Researcher: An exposed phenylalanine marks the site on this target, an EthD domain-containing protein, where a strand runs beside a helix. The binder is an 87-residue minibinder.

Target sequence: MTKIIVLFGQPKNPKLFDEQYWKEHVPIAKTMPGLKKYTVHKVIGAPRGEPAYYQVVELEFENMDSLKKALESPAGRESGRHGVKIATGGITFLYAESKDAMQ

Starting binder: MTEEEKETLEIIIEVFKKLPPKAVEAMEKLDGWGLLEDENGEVVGSAQKIGDNVYILNGFDEEGLFYQVQVTKKQYKEVVRIAKEAQ

Co-folded model of the target and the binder:
Amino acid sequence: MTKIIVLFGQPKNPKLFDEQYWKEHVPIAKTMPGLKKYTVHKVIGAPRGEPAYYQVVELEFENMDSLKKALESPAGRESGRHGVKIATGGITFLYAESKDAMQ
Amino acid sequence: MTEEEKETLEIIIEVFKKLPPKAVEAMEKLDGWGLLEDENGEVVGSAQKIGDNVYILNGFDEEGLFYQVQVTKKQYKEVVRIAKEAQ
């Protein structure tokens, strides 16, 4: 399985970010073709001090080709632009291969 | 900087050469984060300062594909200079 991992930094206005993310962003992003799982993690703390990240998102695809096709789709392009627009604390994208370490 | 990072930066520079003056000004006056829009209000990128010598540049090419690169302060200033000169 291949994932897009999205790291959102601490936004200037967390309440506004949450409203935009759930009401505007998710409806676009969840329609990407080939998307198998969409998990949004609200960061609730760090070992010391304020966490560097506010929200971590995992978007799961079968493989890298499916991931690339999703990003190139209308929904992928629109959600990318929207994500950048609302990410007042910054946004970082990572592509990862996932392997179950329990196996 | 890897070869792939250099290629990504070159793509982002080409996107930023087309920025209107208001967007270039936002990069010059960057206060943590700046949204970069074209003359029609379409988001074409963003710039983020996440450390004294750590900047993230995000850009979308003409086809809408997303590119992201981490650059130093010196590289950031060079990108701003190039974008300003392209006006």
């Amino acid at each position: 399985m291949t994932k897009i991992i999205v790291l959102f930094g601490q936004p200037k206005n967390p309440k506004l970010f949450d409203e935009q993310y759930w009401k505007e962003h998710v409806p676009i992003a969840k329609t990407m073709p080939g998307l198998k799982k969409y998990t949004v993690h609200k960061v609730i703390g760090a070992p010391r001090g304020e966490p560097a990240y506010y929200q971590v998102v995992e978007l799961e695809f079968e493989n890298m080709d499916s991931l690339k096709k999703a990003l190139e789709s209308p929904a992928g392009r629109e959600s990318g632009r929207h994500g950048v627009k609302i990410a007042t604390g910054g946004i970082t994208f990572l592509y990862a291969e996932s392997k179950d370490a329990m196996q | 900087m890897t070869e792939e990072e250099k290629e990504t930066l070159e793509i982002i520079i080409e996107v930023f050469k087309k920025l209107p003056p208001k967007a270039v000004e936002a990069m010059e006056k960057l206060d943590g984060w700046g949204l970069l829009e074209d003359e029609n209000g379409e988001v074409v990128g963003s710039a983020q300062k996440i450390g004294d010598n750590v900047y993230i540049l995000n850009g979308f090419d003409e086809e809408g594909l997303f590119y992201q690169v981490q650059v130093t302060k010196k590289q950031y200033k060079e990108v701003v200079r190039i974008a300003k000169e392209a006006q």

Modeller: All structures and binding outcomes here come from computation, not measurement. Each mutant is built on and compared with the reference, the best design so far.

Researcher: Binder Val43 touches target Lys85 and makes a backbone hydrogen bond to Arg81. Gln48 meets target Gly90 and bonds to Ile91's backbone, while Phe60 covers target Gly80, Arg81 and Val84. Does Val43→Tyr/Gln48→Ala/Phe60→Asp strengthen or weaken the complex?

Modeller: It weakens the predicted complex greatly, leaving no reliable pose. Losing both a ring against the helix and a hydrogen bond to the strand could explain that, but the effects cannot be separated.

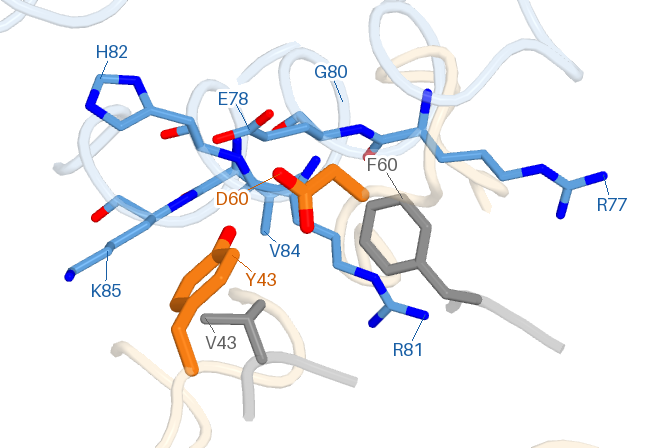
Val43→Tyr and Phe60→Asp overlaid on the reference pose near target Arg81, Val84 and Lys85, with old side chains gray, new ones orange and target residues blue. Dashes in these pictures mark polar contacts in a single prediction; the description keeps to bonds found in a majority of the models.

Researcher: Binder Ser46 only grazes target Val84, which Phe60 also contacts. Does Ser46→Tyr/Phe60→Glu lose or gain affinity?

Modeller: It loses predicted affinity, and its placement is uncertain. Glutamate probably suits the helix's nonpolar patch poorly, despite target Arg81 nearby, though the bulky tyrosine may contribute.

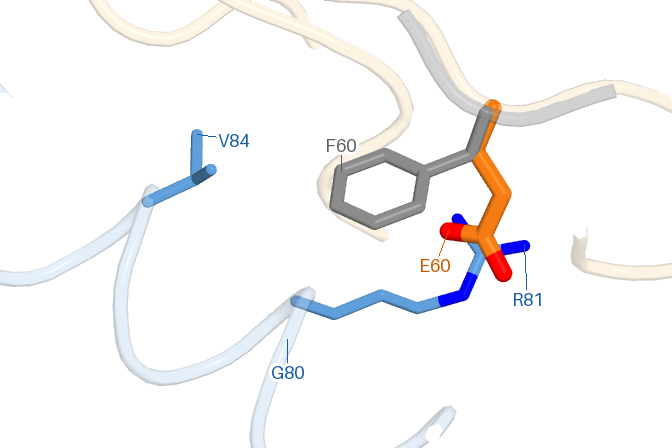
Phe60→Glu overlaid on the reference pose, beside target Gly80, Arg81 and Val84.

Researcher: Binder Leu35 rests against target Val84 and Lys85, Leu65 against Glu72, and Phe66 against Phe93. Comment on whether Leu35→Gln/Leu65→Arg/Phe66→Trp favours or disfavours binding.

Modeller: It disfavours binding in the prediction, and no dependable arrangement emerges. Two leucines turn polar and a ring grows, any of which might spoil the fit.

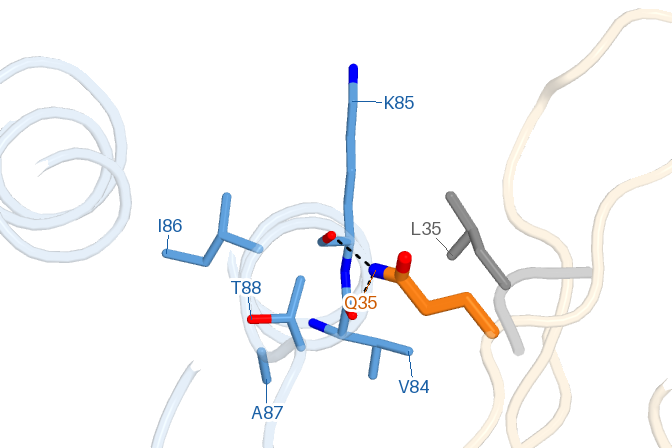
Leu35→Gln with target Val84, Lys85 and Thr88.

Researcher: In a binder loop, Glu63 hydrogen-bonds through its backbone to target Arg77. Does Glu63→Arg impair binding?

Modeller: No, predicted binding stays about the same, and the reference is unchanged. Arginine keeps the bond, which needs no particular side chain, and that is probably why reversing the charge matters so little.

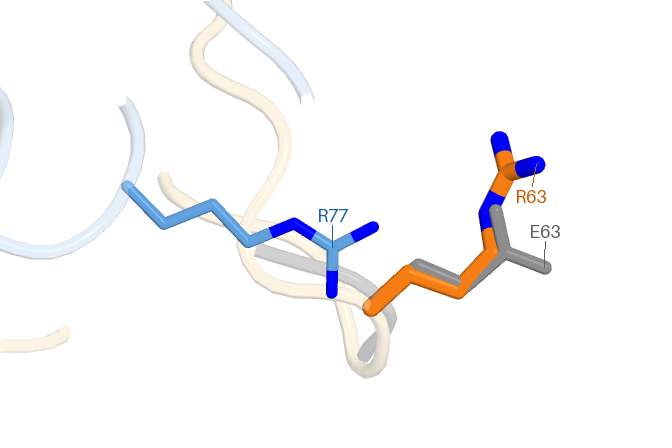
Glu63→Arg beside target Arg77.

Researcher: Leu35→Asp/Glu63→Tyr changes that loop position and the leucine against target Val84 and Lys85. Is it going to bind worse?

Modeller: Yes, far worse by prediction, without a trustworthy pose. Burying a carboxylate against valine is a plausible cost. Position 63 tolerates arginine, but that does not clear tyrosine.

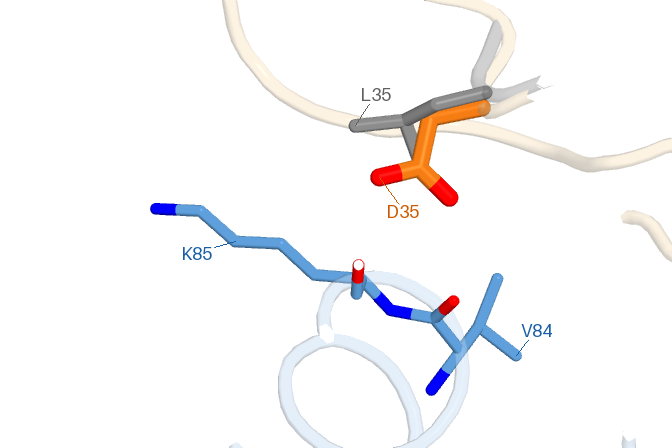
Leu35→Asp overlaid on the reference pose, near target Val84 and Lys85.

Researcher: Binder Gln68 hydrogen-bonds to the target backbone at Ile91 and Phe93. Does Gln68→Arg strengthen or weaken the complex?

Modeller: It weakens the modelled complex, and the docking becomes uncertain. Glutamine's amide can both donate and accept hydrogen bonds along a strand edge. Arginine's longer side chain only donates, so it probably cannot match that pattern.

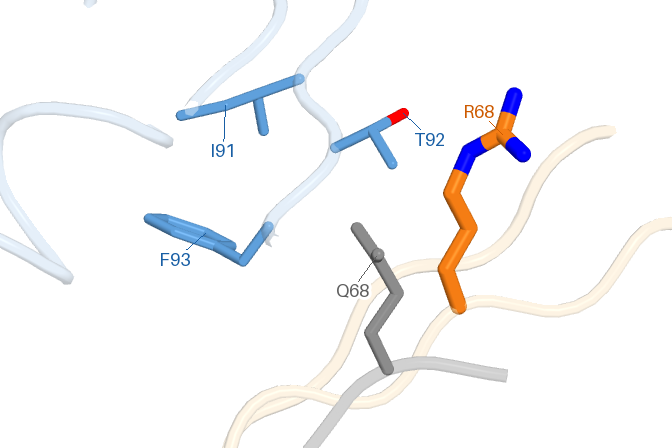
Gln68→Arg beside target Ile91, Thr92 and Phe93.

Researcher: Asn58, on the binder's third strand, hardly reaches target Ile91. Does Asn58→Phe lose or gain affinity?

Modeller: It gains predicted affinity and becomes the reference. The ring contacts target Val84, Ile91 and Phe93, spanning helix and strand. Filling that hydrophobic space apparently outweighs the loss of binder Gln68's hydrogen bond to Ile91.

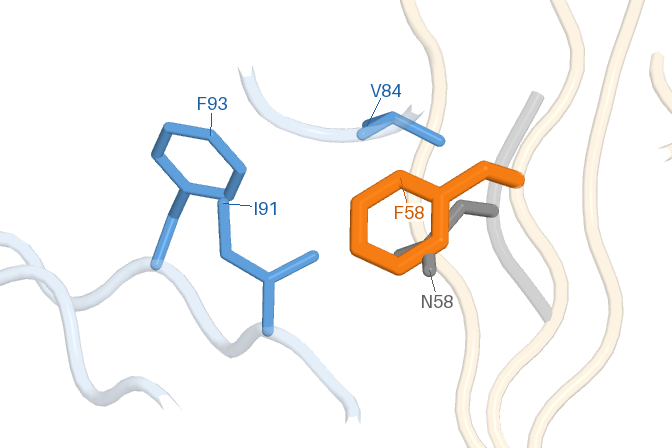
Asn58→Phe with target Val84, Ile91 and Phe93.

Researcher: Asp31→Asn/Phe58→Pro replaces that ring, plus a binder loop residue with no lasting target contact. Comment on whether it favours binding.

Modeller: It strongly disfavours predicted binding, and no convincing complex appears. Proline removes the ring and lacks a backbone amide hydrogen, so it may also distort the binder's sheet. The share due to Asn31 is unknown.

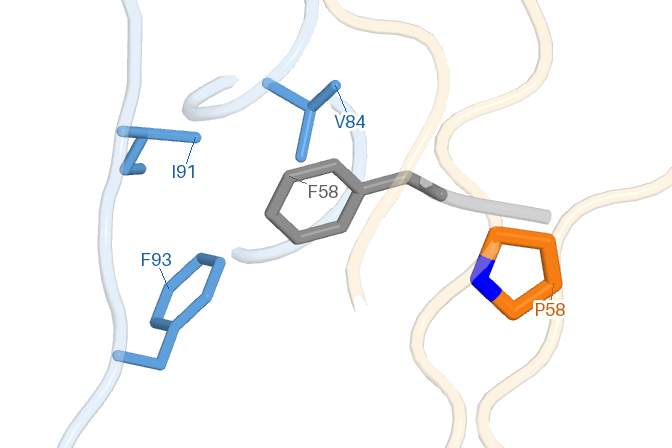
Phe58→Pro with target Val84, Ile91 and Phe93.

Researcher: Binder Trp33 lies against the target loop at Ala87 and Thr88, bonding to Ala87's backbone, and Phe66 meets target Phe93. Does Trp33→Met/Phe66→Met impair binding?

Modeller: No, it improves computed binding, and both substitutions carry forward. Met33 keeps only the Thr88 contact, while Met66 reaches target Gly80 as well as Phe93. Flexible side chains may settle better than rigid rings here, though this pair cannot show which matters.

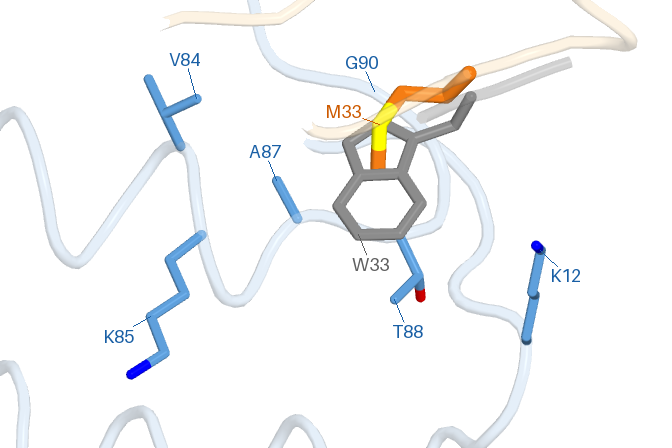
Trp33→Met near target Val84, Ala87 and Thr88.

Researcher: Binder Glu42 forms a salt bridge with target Arg81, while Val43 bonds to that arginine and touches Lys85. Is Glu42→Asp/Val43→Asp going to bind worse?

Modeller: Yes, it is expected to bind far worse, and its pose is unresolved. Extra negative charge looks attractive beside two basic residues, but the shorter Asp42 may miss the salt bridge, and Asp43 gives up a nonpolar surface suited to lysine's hydrocarbon stem.

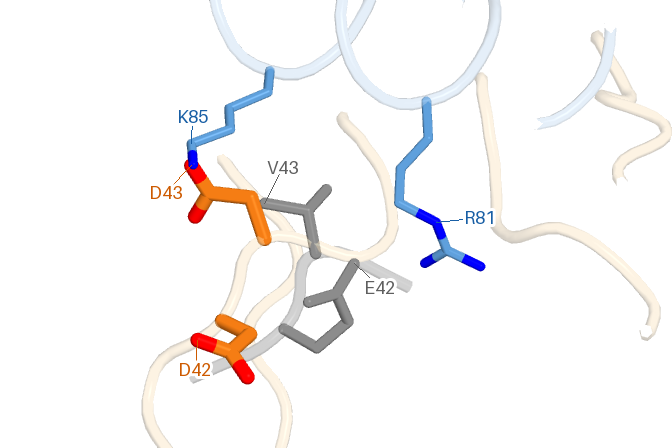
Glu42→Asp and Val43→Asp overlaid on the reference pose, beside target Arg81 and Lys85.

Researcher: Binder Leu19 sits in a loop without persistent target contact, and Leu35 leans on target Val84 and Lys85. Does Leu19→Asn/Leu35→Ile strengthen or weaken the complex?

Modeller: It weakens it sharply in the model. Ile35 merely brushes Val84, and Met66 loses target Gly80, although Met33 gains target Gly89. Branching nearer the backbone may shorten the reach of position 35. Asn19 stays off the interface but could unsettle the binder's fold.

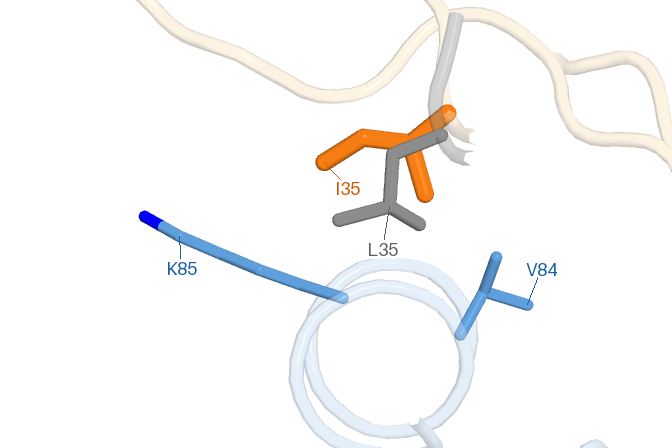
Leu35→Ile beside target Val84 and Lys85.

Researcher: Binder Gly34 makes no consistent target contact, Phe58 touches target Val84, Ile91 and Phe93, and Glu63 bonds to Arg77. Does Gly34→Ala/Phe58→Ile/Glu63→Arg lose or gain affinity?

Modeller: It gains predicted affinity, and all three enter the reference. Ile58 retains Val84 and Phe93, Arg63 only skims Arg77, and Ala34 stays off the target. Binder Val43 picks up Val84 and Leu65 picks up Arg77, while Met33 and Met66 ease away from target Thr88 and Gly80 respectively.

These mixed changes do not clearly explain the gain. Alanine and isoleucine may steady their strands, and Glu63→Arg alone is about neutral in the starting design.

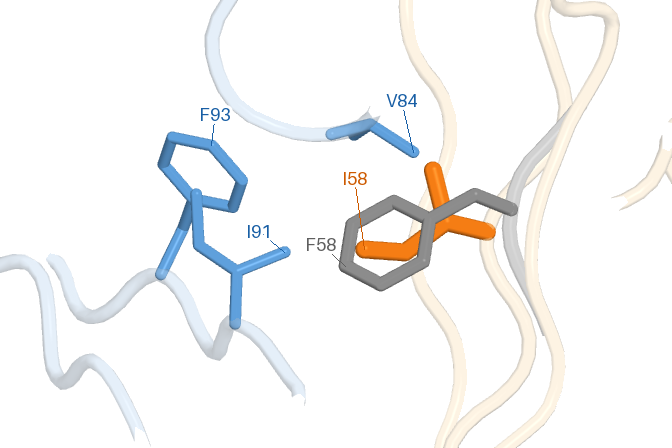
Phe58→Ile with target Val84, Ile91 and Phe93.

Researcher: On the binder's second strand, Gly45 and Ser46 lightly touch target Val84, and Gln48 contacts Gly90 and bonds to Ile91's backbone. Comment on whether Gly45→Asn/Ser46→Asn/Gln48→Met favours or disfavours binding.

Modeller: It heavily disfavours modelled binding. Met48 touches Gly90 and Ile91 but loses the hydrogen bond. Both asparagines make only marginal contact, and binder Leu35 and Val43 lose their hold on Val84. The missing bond, crowding by the larger residues, or both could be responsible.

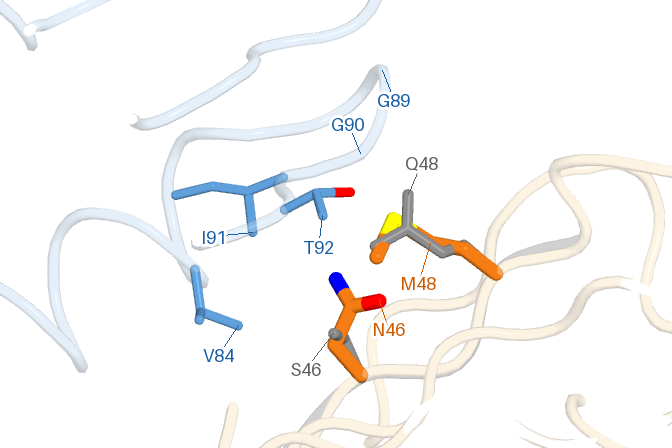
Gln48→Met and Ser46→Asn near target Val84, Gly90 and Ile91.

Researcher: Binder Gly64 is just within reach of target Arg77 and Arg81, while Gln68 lies against Phe93 and bonds to its backbone. Does Gly64→Phe/Gln68→Trp impair binding?

Modeller: Yes, predicted binding is severely impaired, with no credible pose. Tryptophan cannot reproduce the amide's bonding, and a ring in place of glycine may clash or strain the backbone.

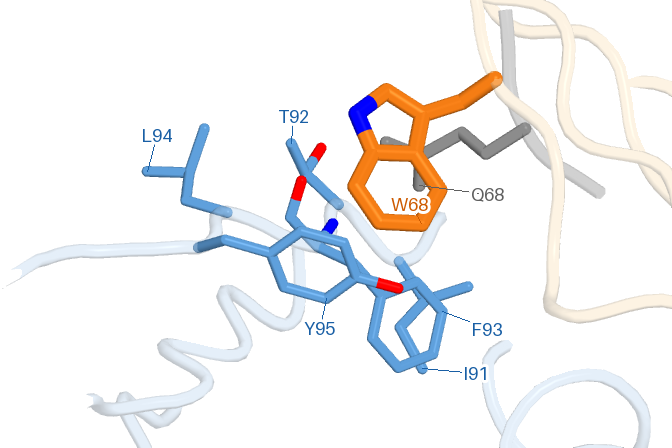
Gln68→Trp along target Ile91 to Tyr95.

Researcher: Binder Met33 now skirts target Val84 and the loop from Ala87 to Gly90, Ile50 has no stable target contact, and Arg63 grazes Arg77. Is Met33→Phe/Ile50→Lys/Arg63→Glu going to bind worse?

Modeller: Yes, far worse as computed, and there are no reliable contacts to explain it. Earlier references accommodate Glu63 and an aromatic residue at 33, so Lys50 disturbing the binder's second strand is one possibility, though nothing isolates it.

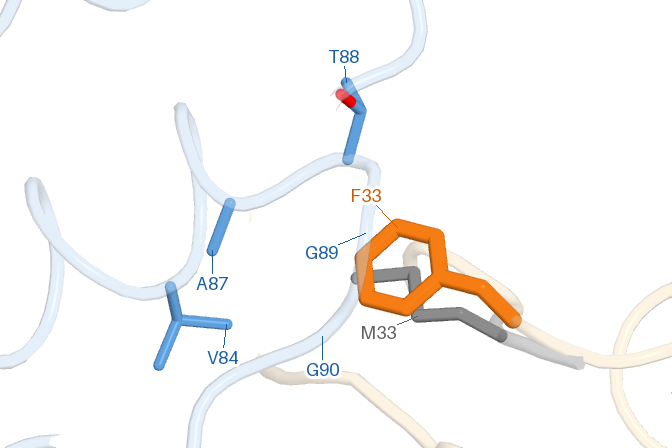
Met33→Phe overlaid on the reference pose, near target Val84 and Ala87 to Gly90.

Researcher: Binder Met66 sits against target Phe93. Does restoring the ring with Met66→Phe strengthen or weaken the complex?

Modeller: It weakens the predicted complex. Phe66 touches target Leu71 as well as Phe93, and Met33 regains target Thr88, so the contacts alone do not account for the loss. Methionine may fit with less strain, which suggests it also contributes to the gain from Trp33→Met/Phe66→Met.

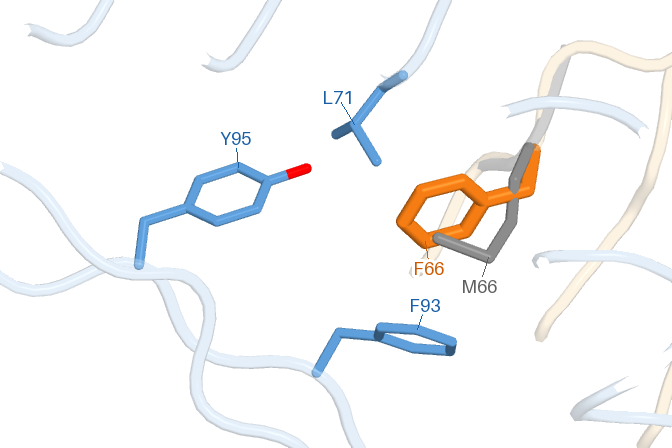
Met66→Phe with target Leu71, Phe93 and Tyr95.

Researcher: Which design is best overall?

Modeller: The one carrying Trp33→Met/Gly34→Ala/Asn58→Ile/Glu63→Arg/Phe66→Met. It is predicted to bind far better than the start, with a confidently modelled interface.

Final binder: MTEEEKETLEIIIEVFKKLPPKAVEAMEKLDGMALLEDENGEVVGSAQKIGDNVYILIGFDERGLMYQVQVTKKQYKEVVRIAKEAQ

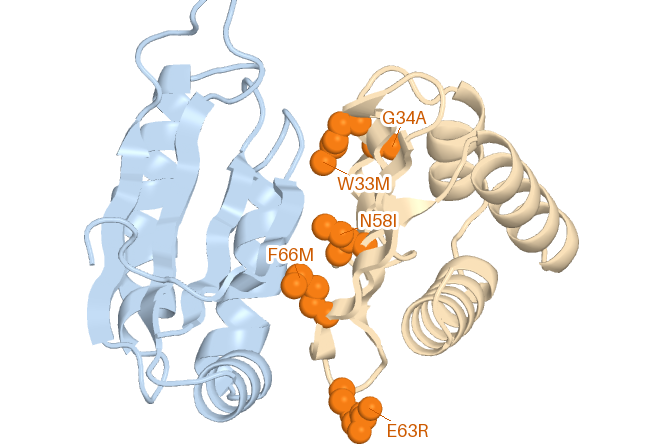
The whole final complex, with the target pale blue, the binder pale orange and side chains that differ from the start as orange spheres.

Researcher: What does this target want from a binder?

Modeller: The predictions favour nonpolar cover over target Val84 and Phe93. That means a hydrophobic residue at binder position 58, isoleucine or phenylalanine, and methionine in preference to phenylalanine at 66. Binder Leu35, Val43, Phe60 and Leu65 extend that cover over the target's helical surface.

They also favour keeping polar anchors around it: binder Gln48 and Gln68 bonding to the target strand's backbone, and Glu42 pairing with target Arg81. Position 63 accepts either charge in the starting design.

The predictions argue against arginine at 68. They also argue against acidic residues at 35, 43 or 60, proline at 58, tryptophan at 68, replacing Gln48, enlarging Gly45 or Gly64, and making Leu19 or Ile50 polar, although these warnings all rest on combined substitutions.